A tryptophan on a β-strand, with a second one nearby, gives this site its aromatic character. The target is a DUF4258 domain-containing protein from a Planctomycetaceae bacterium, and the binder is a nanobody. All structures and changes in binding are computed predictions, unconfirmed by measurement.

Target sequence: MSIPHIGMKADEVLKMAGRSAEDATEDPTWIGRDEHGWIVVWHYADCVVILHRRMGCYRVREVHEVAR

Starting nanobody: QVQLVETGGGLVQPGGSLKLSCAASGSISSFNPTGWYRQAPGKQRELVATMARNRPFDSEDSVKGRFTISRDNAKNTVYLQMNSLKPEDTAVYYCNAERFSRGVEDYWGQGTQVTVSS

Predicted structure:
Amino acid sequence: MSIPHIGMKADEVLKMAGRSAEDATEDPTWIGRDEHGWIVVWHYADCVVILHRRMGCYRVREVHEVAR
Amino acid sequence: QVQLVETGGGLVQPGGSLKLSCAASGSISSFNPTGWYRQAPGKQRELVATMARNRPFDSEDSVKGRFTISRDNAKNTVYLQMNSLKPEDTAVYYCNAERFSRGVEDYWGQGTQVTVSS
């Protein structure tokens, strides 16, 4: 199963195998805002994806694999 | 496909109040975030207030303490309670709702005019 990469658009991530909204382990979490925009966290069984939203555009900023 | 329709705009004197409603043609329980934006003549559309699921998340500094966003999932409606209105609040107010699926679904209403004037 592919891991999302920094710089990917939200639409690109959501089309990857196992990365649709239905594959998420939790609802998206909106945690704040910084100079790059709003910060949202997507939760998957094997990773956490942090995206910034600016002007309607979402970009992956961080990806953290979940240790076993 | 979801349609959003704003109502509740109008003409009001400074210091007055209005409550805007955004009715969705379908269920809003899956939308995260939802929010209100506004656009004054000659200006860019700007954030007013947004909800992350069922809690307020972010708002423009100039409206803090005066405007309250809320939603009623049973009525498929998002609200903006606007108190202590000022002339600088004059704008077209737009409802926005987003949903993640196999892509980013982004829905906007047609807007409702709010005019604050003596």

Numbering runs sequentially along each chain, without an antibody scheme. The nanobody's CDR1 and CDR2 loops gather around the target's tryptophans W30 and W38, while CDR3 reaches toward target L14, W42 and Y58. Each mutant is built from and compared with the baseline, the best design so far.

F57->R, in CDR2, is predicted to diminish binding sharply. The phenylalanine lies against target W30, I31, G32 and W38, whereas the mutant cannot be placed reliably. A charged side chain probably suits this largely nonpolar patch poorly.

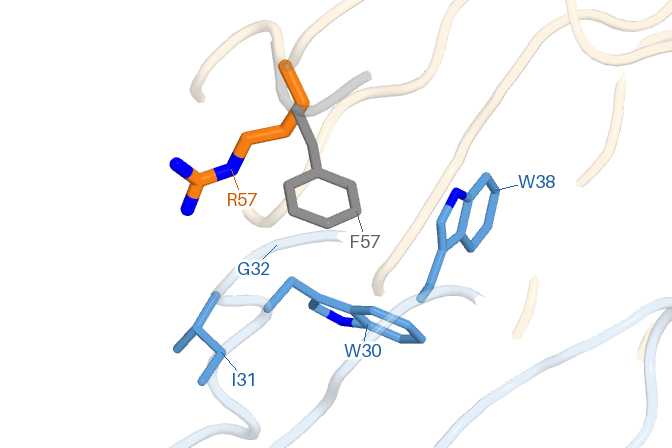
F57->R laid onto the baseline's pose, with the old side chain gray, the new one orange, and target W30, I31, G32 and W38 blue. Each close-up shows one of several predicted models, with close polar atoms joined by dashes; the discussion ignores those that don't recur across predictions.

With R53->K, also in CDR2, predicted binding is essentially unchanged, and the baseline stays. Lysine keeps both the positive charge and the salt bridge to target D27.

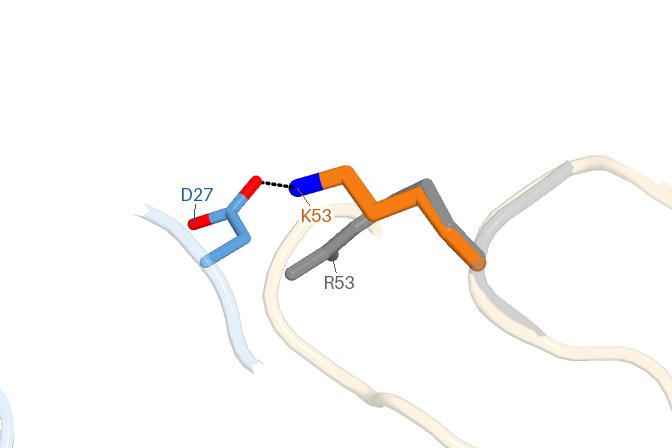
R53->K beside target D27.

E98->Y, in CDR3, is predicted to diminish binding greatly. The glutamate forms a salt bridge with the target's R53 and a hydrogen bond with its Y58. Tyrosine is bulkier and uncharged, which may explain why no dependable complex emerges.

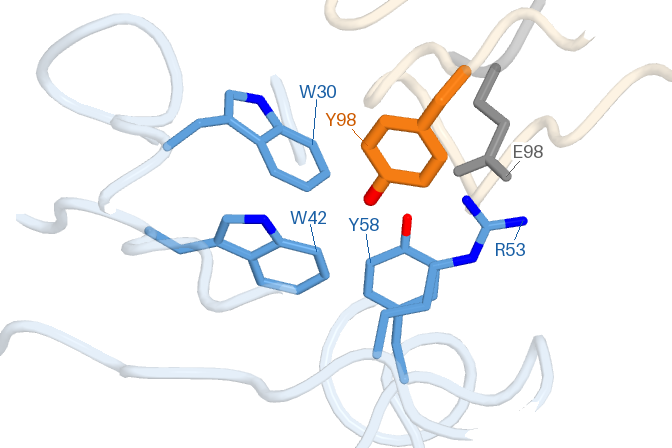
E98->Y with target W30, W42, R53 and Y58.

The CDR2 substitution R53->S is predicted to boost binding, and it enters the baseline. Serine gives up the salt bridge to target D27 and only grazes P28 and W30. Binder N32 loses hydrogen bonds to those two residues, while binder D58 gains packing against target W38. The salt bridge thus seems dispensable, and a short side chain may fit more easily than arginine or lysine.

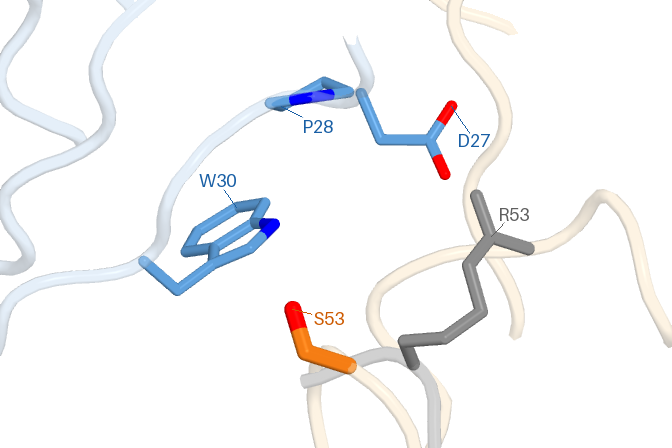
R53->S near target D27, P28 and W30.

Together, N32->Q in CDR1 and G103->S in CDR3 are predicted to boost binding, so both are carried forward. Glutamine touches target W30 more lightly than asparagine does, and serine adds a faint contact with target K15 to those with D11 and L14. Binder P33 now rests on target W38, and binder R102 on target K15. The benefit may come through these neighbours, but neither substitution can be credited alone.

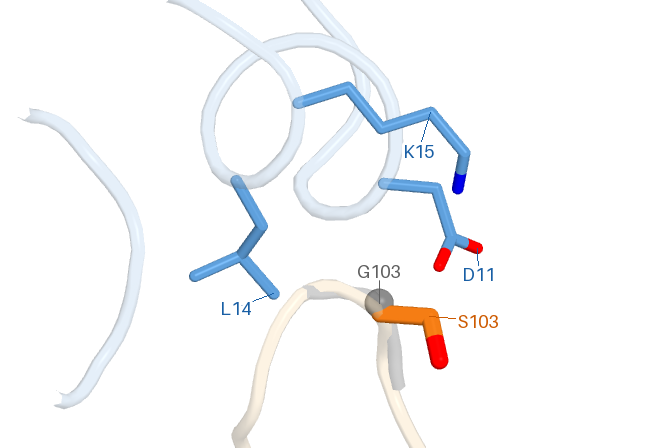
G103->S near target D11, L14 and K15.

A52->Y, in CDR2, is expected to diminish binding steeply. Like alanine, tyrosine sits against target W30, and it adds a hydrogen bond to the backbone of target P28. However, binder D58 loses its packing on target W38, suggesting that the large ring disturbs the loop's fit.

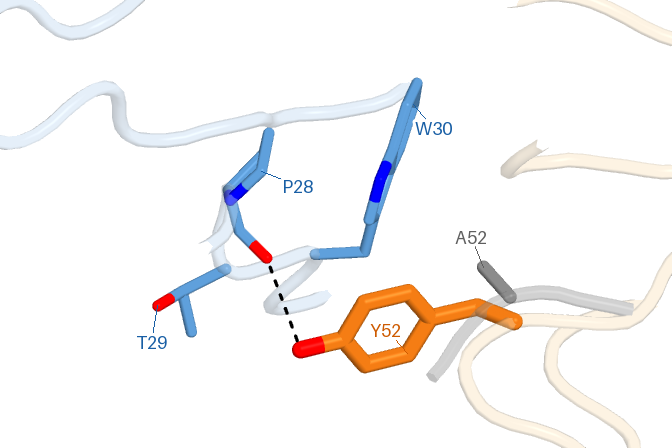
A52->Y with target P28, T29 and W30.

Pairing E98->F with V104->M in CDR3 is predicted to diminish binding severely. In the baseline, E98 engages target R53 and Y58, while V104 lies against target D11 and Y58. The mutant has no trustworthy pose. Losing the glutamate could be enough, as E98->Y suggests, so methionine's effect is unknown.

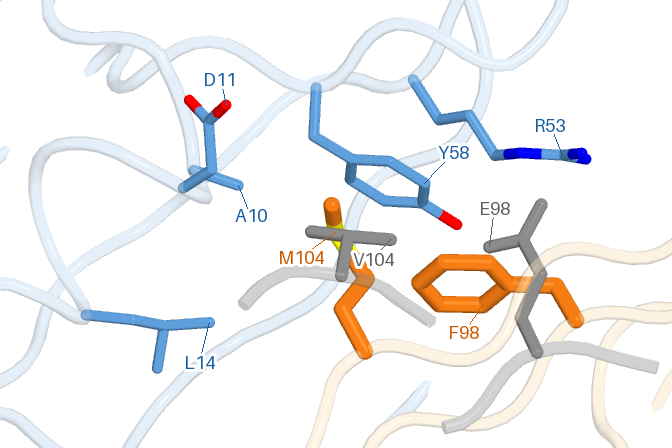
E98->F and V104->M among target A10, D11, L14, R53 and Y58.

S59->N, in CDR2, leaves predicted binding about level and is not kept. Serine makes no lasting contact and asparagine merely brushes target R33, as befits a position at the rim.

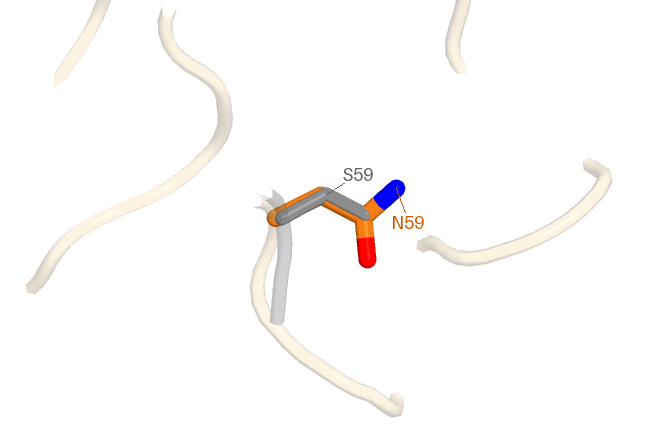
S59->N, with no target residue close enough to draw.

A mutant carrying D58->Q in CDR2 and R102->Y in CDR3 is predicted to diminish binding greatly. D58 makes a salt bridge with target R33 and a hydrogen bond with W38. R102 bonds to the backbone of target K15 and leans on K15 and S20. Both charges disappear, and with no reliable model of the complex, the cost cannot be divided between them.

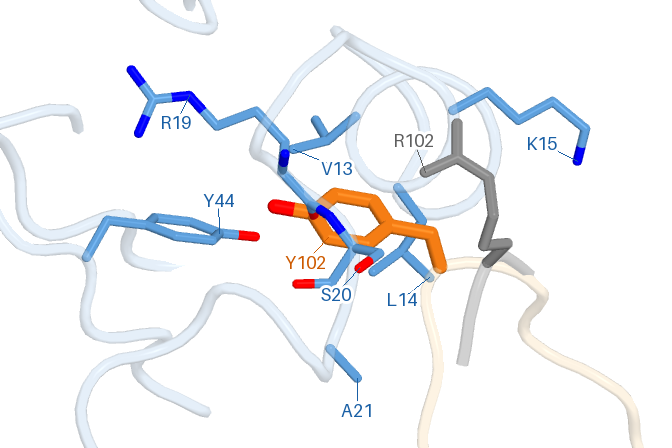
R102->Y laid onto the baseline's pose, near target L14, K15, S20 and A21.

F100->Y, in CDR3, is predicted to diminish binding. Phenylalanine nestles among target L14, P28, W30, W42 and Y58. Tyrosine picks up A21 but loses W30 and Y58, and binder R102 and V104 also lose packing. The extra hydroxyl probably shifts the ring within this hydrophobic pocket and unsettles the loop.

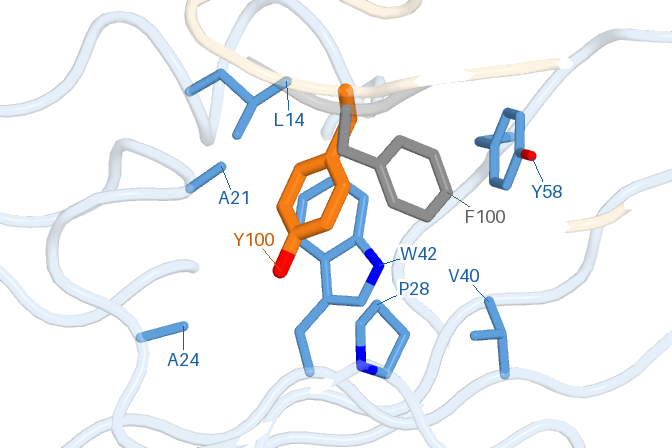
F100->Y among target L14, A21, P28, W42 and Y58.

Combining F57->W in CDR2 with R102->H in CDR3 is expected to diminish binding sharply. Tryptophan keeps target G32 and W38 but loses W30, while histidine retains only target S20. Binder D58 also loses its salt bridge and hydrogen bond. The larger ring may displace its neighbour, although the histidine could share the blame.

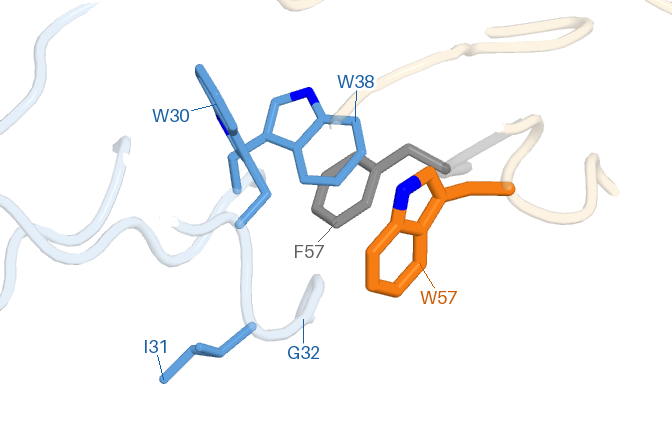
F57->W against target W30, I31, G32 and W38.

D58->L in CDR2 and F100->L in CDR3 are together predicted to diminish binding heavily. L58 has no stable contact to replace those with target R33 and W38, and L100 reaches only W42 in the target's pocket. Binder F57 also slips off target W30 and G32. Two anchors seem to weaken at once, and new contacts elsewhere in CDR2 do not compensate.

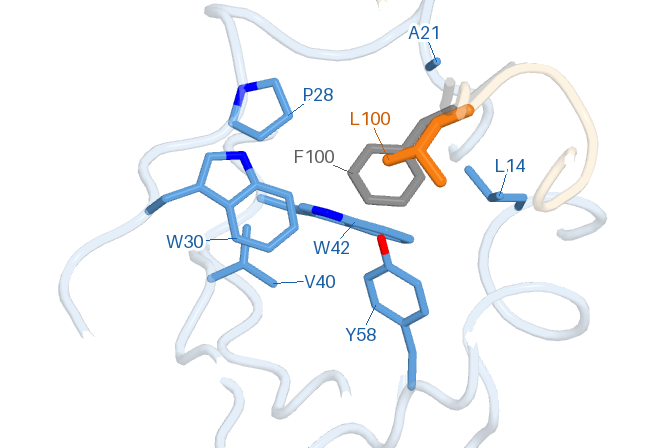
F100->L among target L14, P28, W30, W42 and Y58.

A52->E in CDR2, made with V104->P in CDR3, is predicted to diminish binding drastically. No convincing pose remains, so any explanation is tentative. Glutamate brings a charge to where alanine meets target W30, and proline constrains a backbone that hydrogen-bonds to target D11 in the baseline.

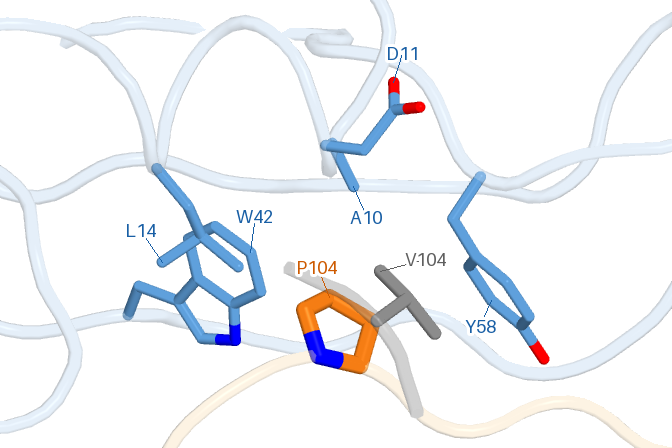
V104->P with target A10, D11, L14, W42 and Y58.

At the same positions, A52->F and V104->F are predicted to diminish binding greatly. Rings replace the compact side chains that meet target W30, D11 and Y58, and the mutant cannot be positioned with confidence. Crowding at position 52 would agree with A52->Y, but F104 may contribute too.

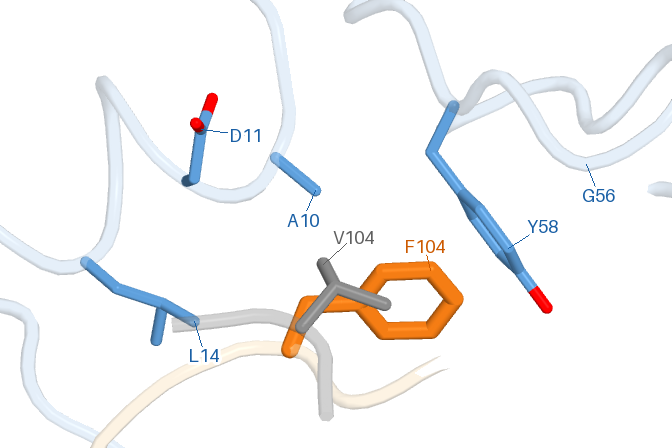
V104->F with target A10, D11, L14, G56 and Y58.

Predicted binding holds steady with S103->N in CDR3, so serine stays. Both side chains only skim target D11, L14 and K15, which apparently leaves little to choose between them.

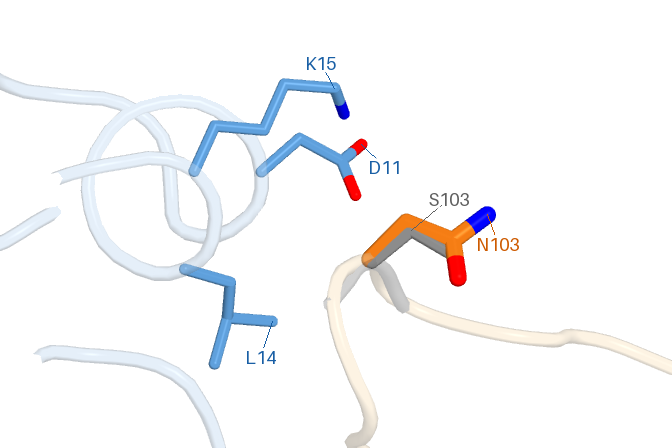
S103->N near target D11, L14 and K15.

The CDR2 pair A52->V and D58->Y is predicted to diminish binding. Valine preserves the packing against target W30, but tyrosine keeps none of the aspartate's contacts with target R33 and W38. That points to position 58, though neither substitution is tested alone.

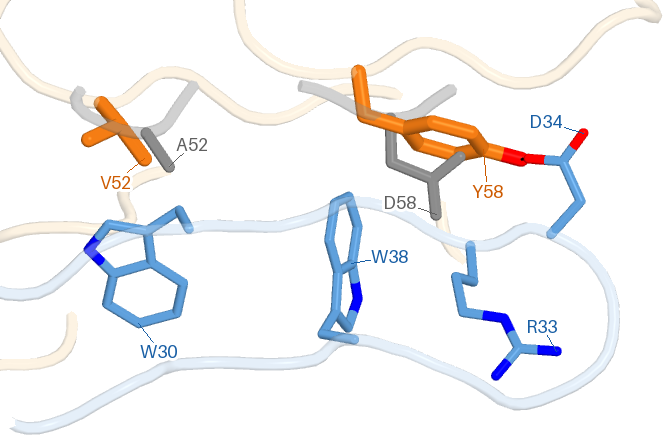
A52->V and D58->Y with target W30, R33, D34 and W38.

The best design overall carries R53->S, N32->Q and G103->S, which together are predicted to boost binding greatly over the starting nanobody. Its interface is modelled with confidence.

Final nanobody: QVQLVETGGGLVQPGGSLKLSCAASGSISSFQPTGWYRQAPGKQRELVATMASNRPFDSEDSVKGRFTISRDNAKNTVYLQMNSLKPEDTAVYYCNAERFSRSVEDYWGQGTQVTVSS

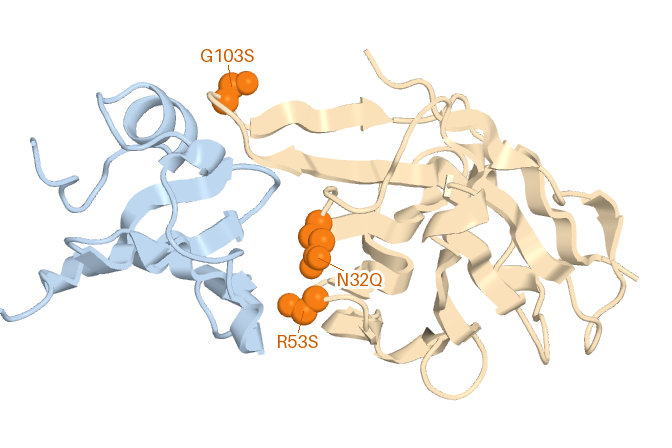
The final complex, with the target pale blue, the binder pale orange and the side chains that differ from the start as orange spheres.

The predictions favor a binder with two phenylalanine anchors: F57 against target W30, G32 and W38, and F100 in the pocket of target L14, P28, W30, W42 and Y58. Each has an acidic residue close by, with binder D58 paired to target R33 and binder E98 to target R53. The evidence for F57, E98 and F100 includes single substitutions, while that for D58 comes only from double mutants.

Around these anchors, binder P33, L47, T50 and a small A52 cover target W30 and W38. In CDR3, S101, R102 and V104 add hydrogen bonds to target A21, K15 and D11, respectively. The lightly touching binder positions 32, 53, 59 and 103 leave room for change and accept neutral polar side chains. The predictions argue against a bulky ring at binder position 52, a positive charge at 57, removal of either acid, and even one added hydroxyl on F100.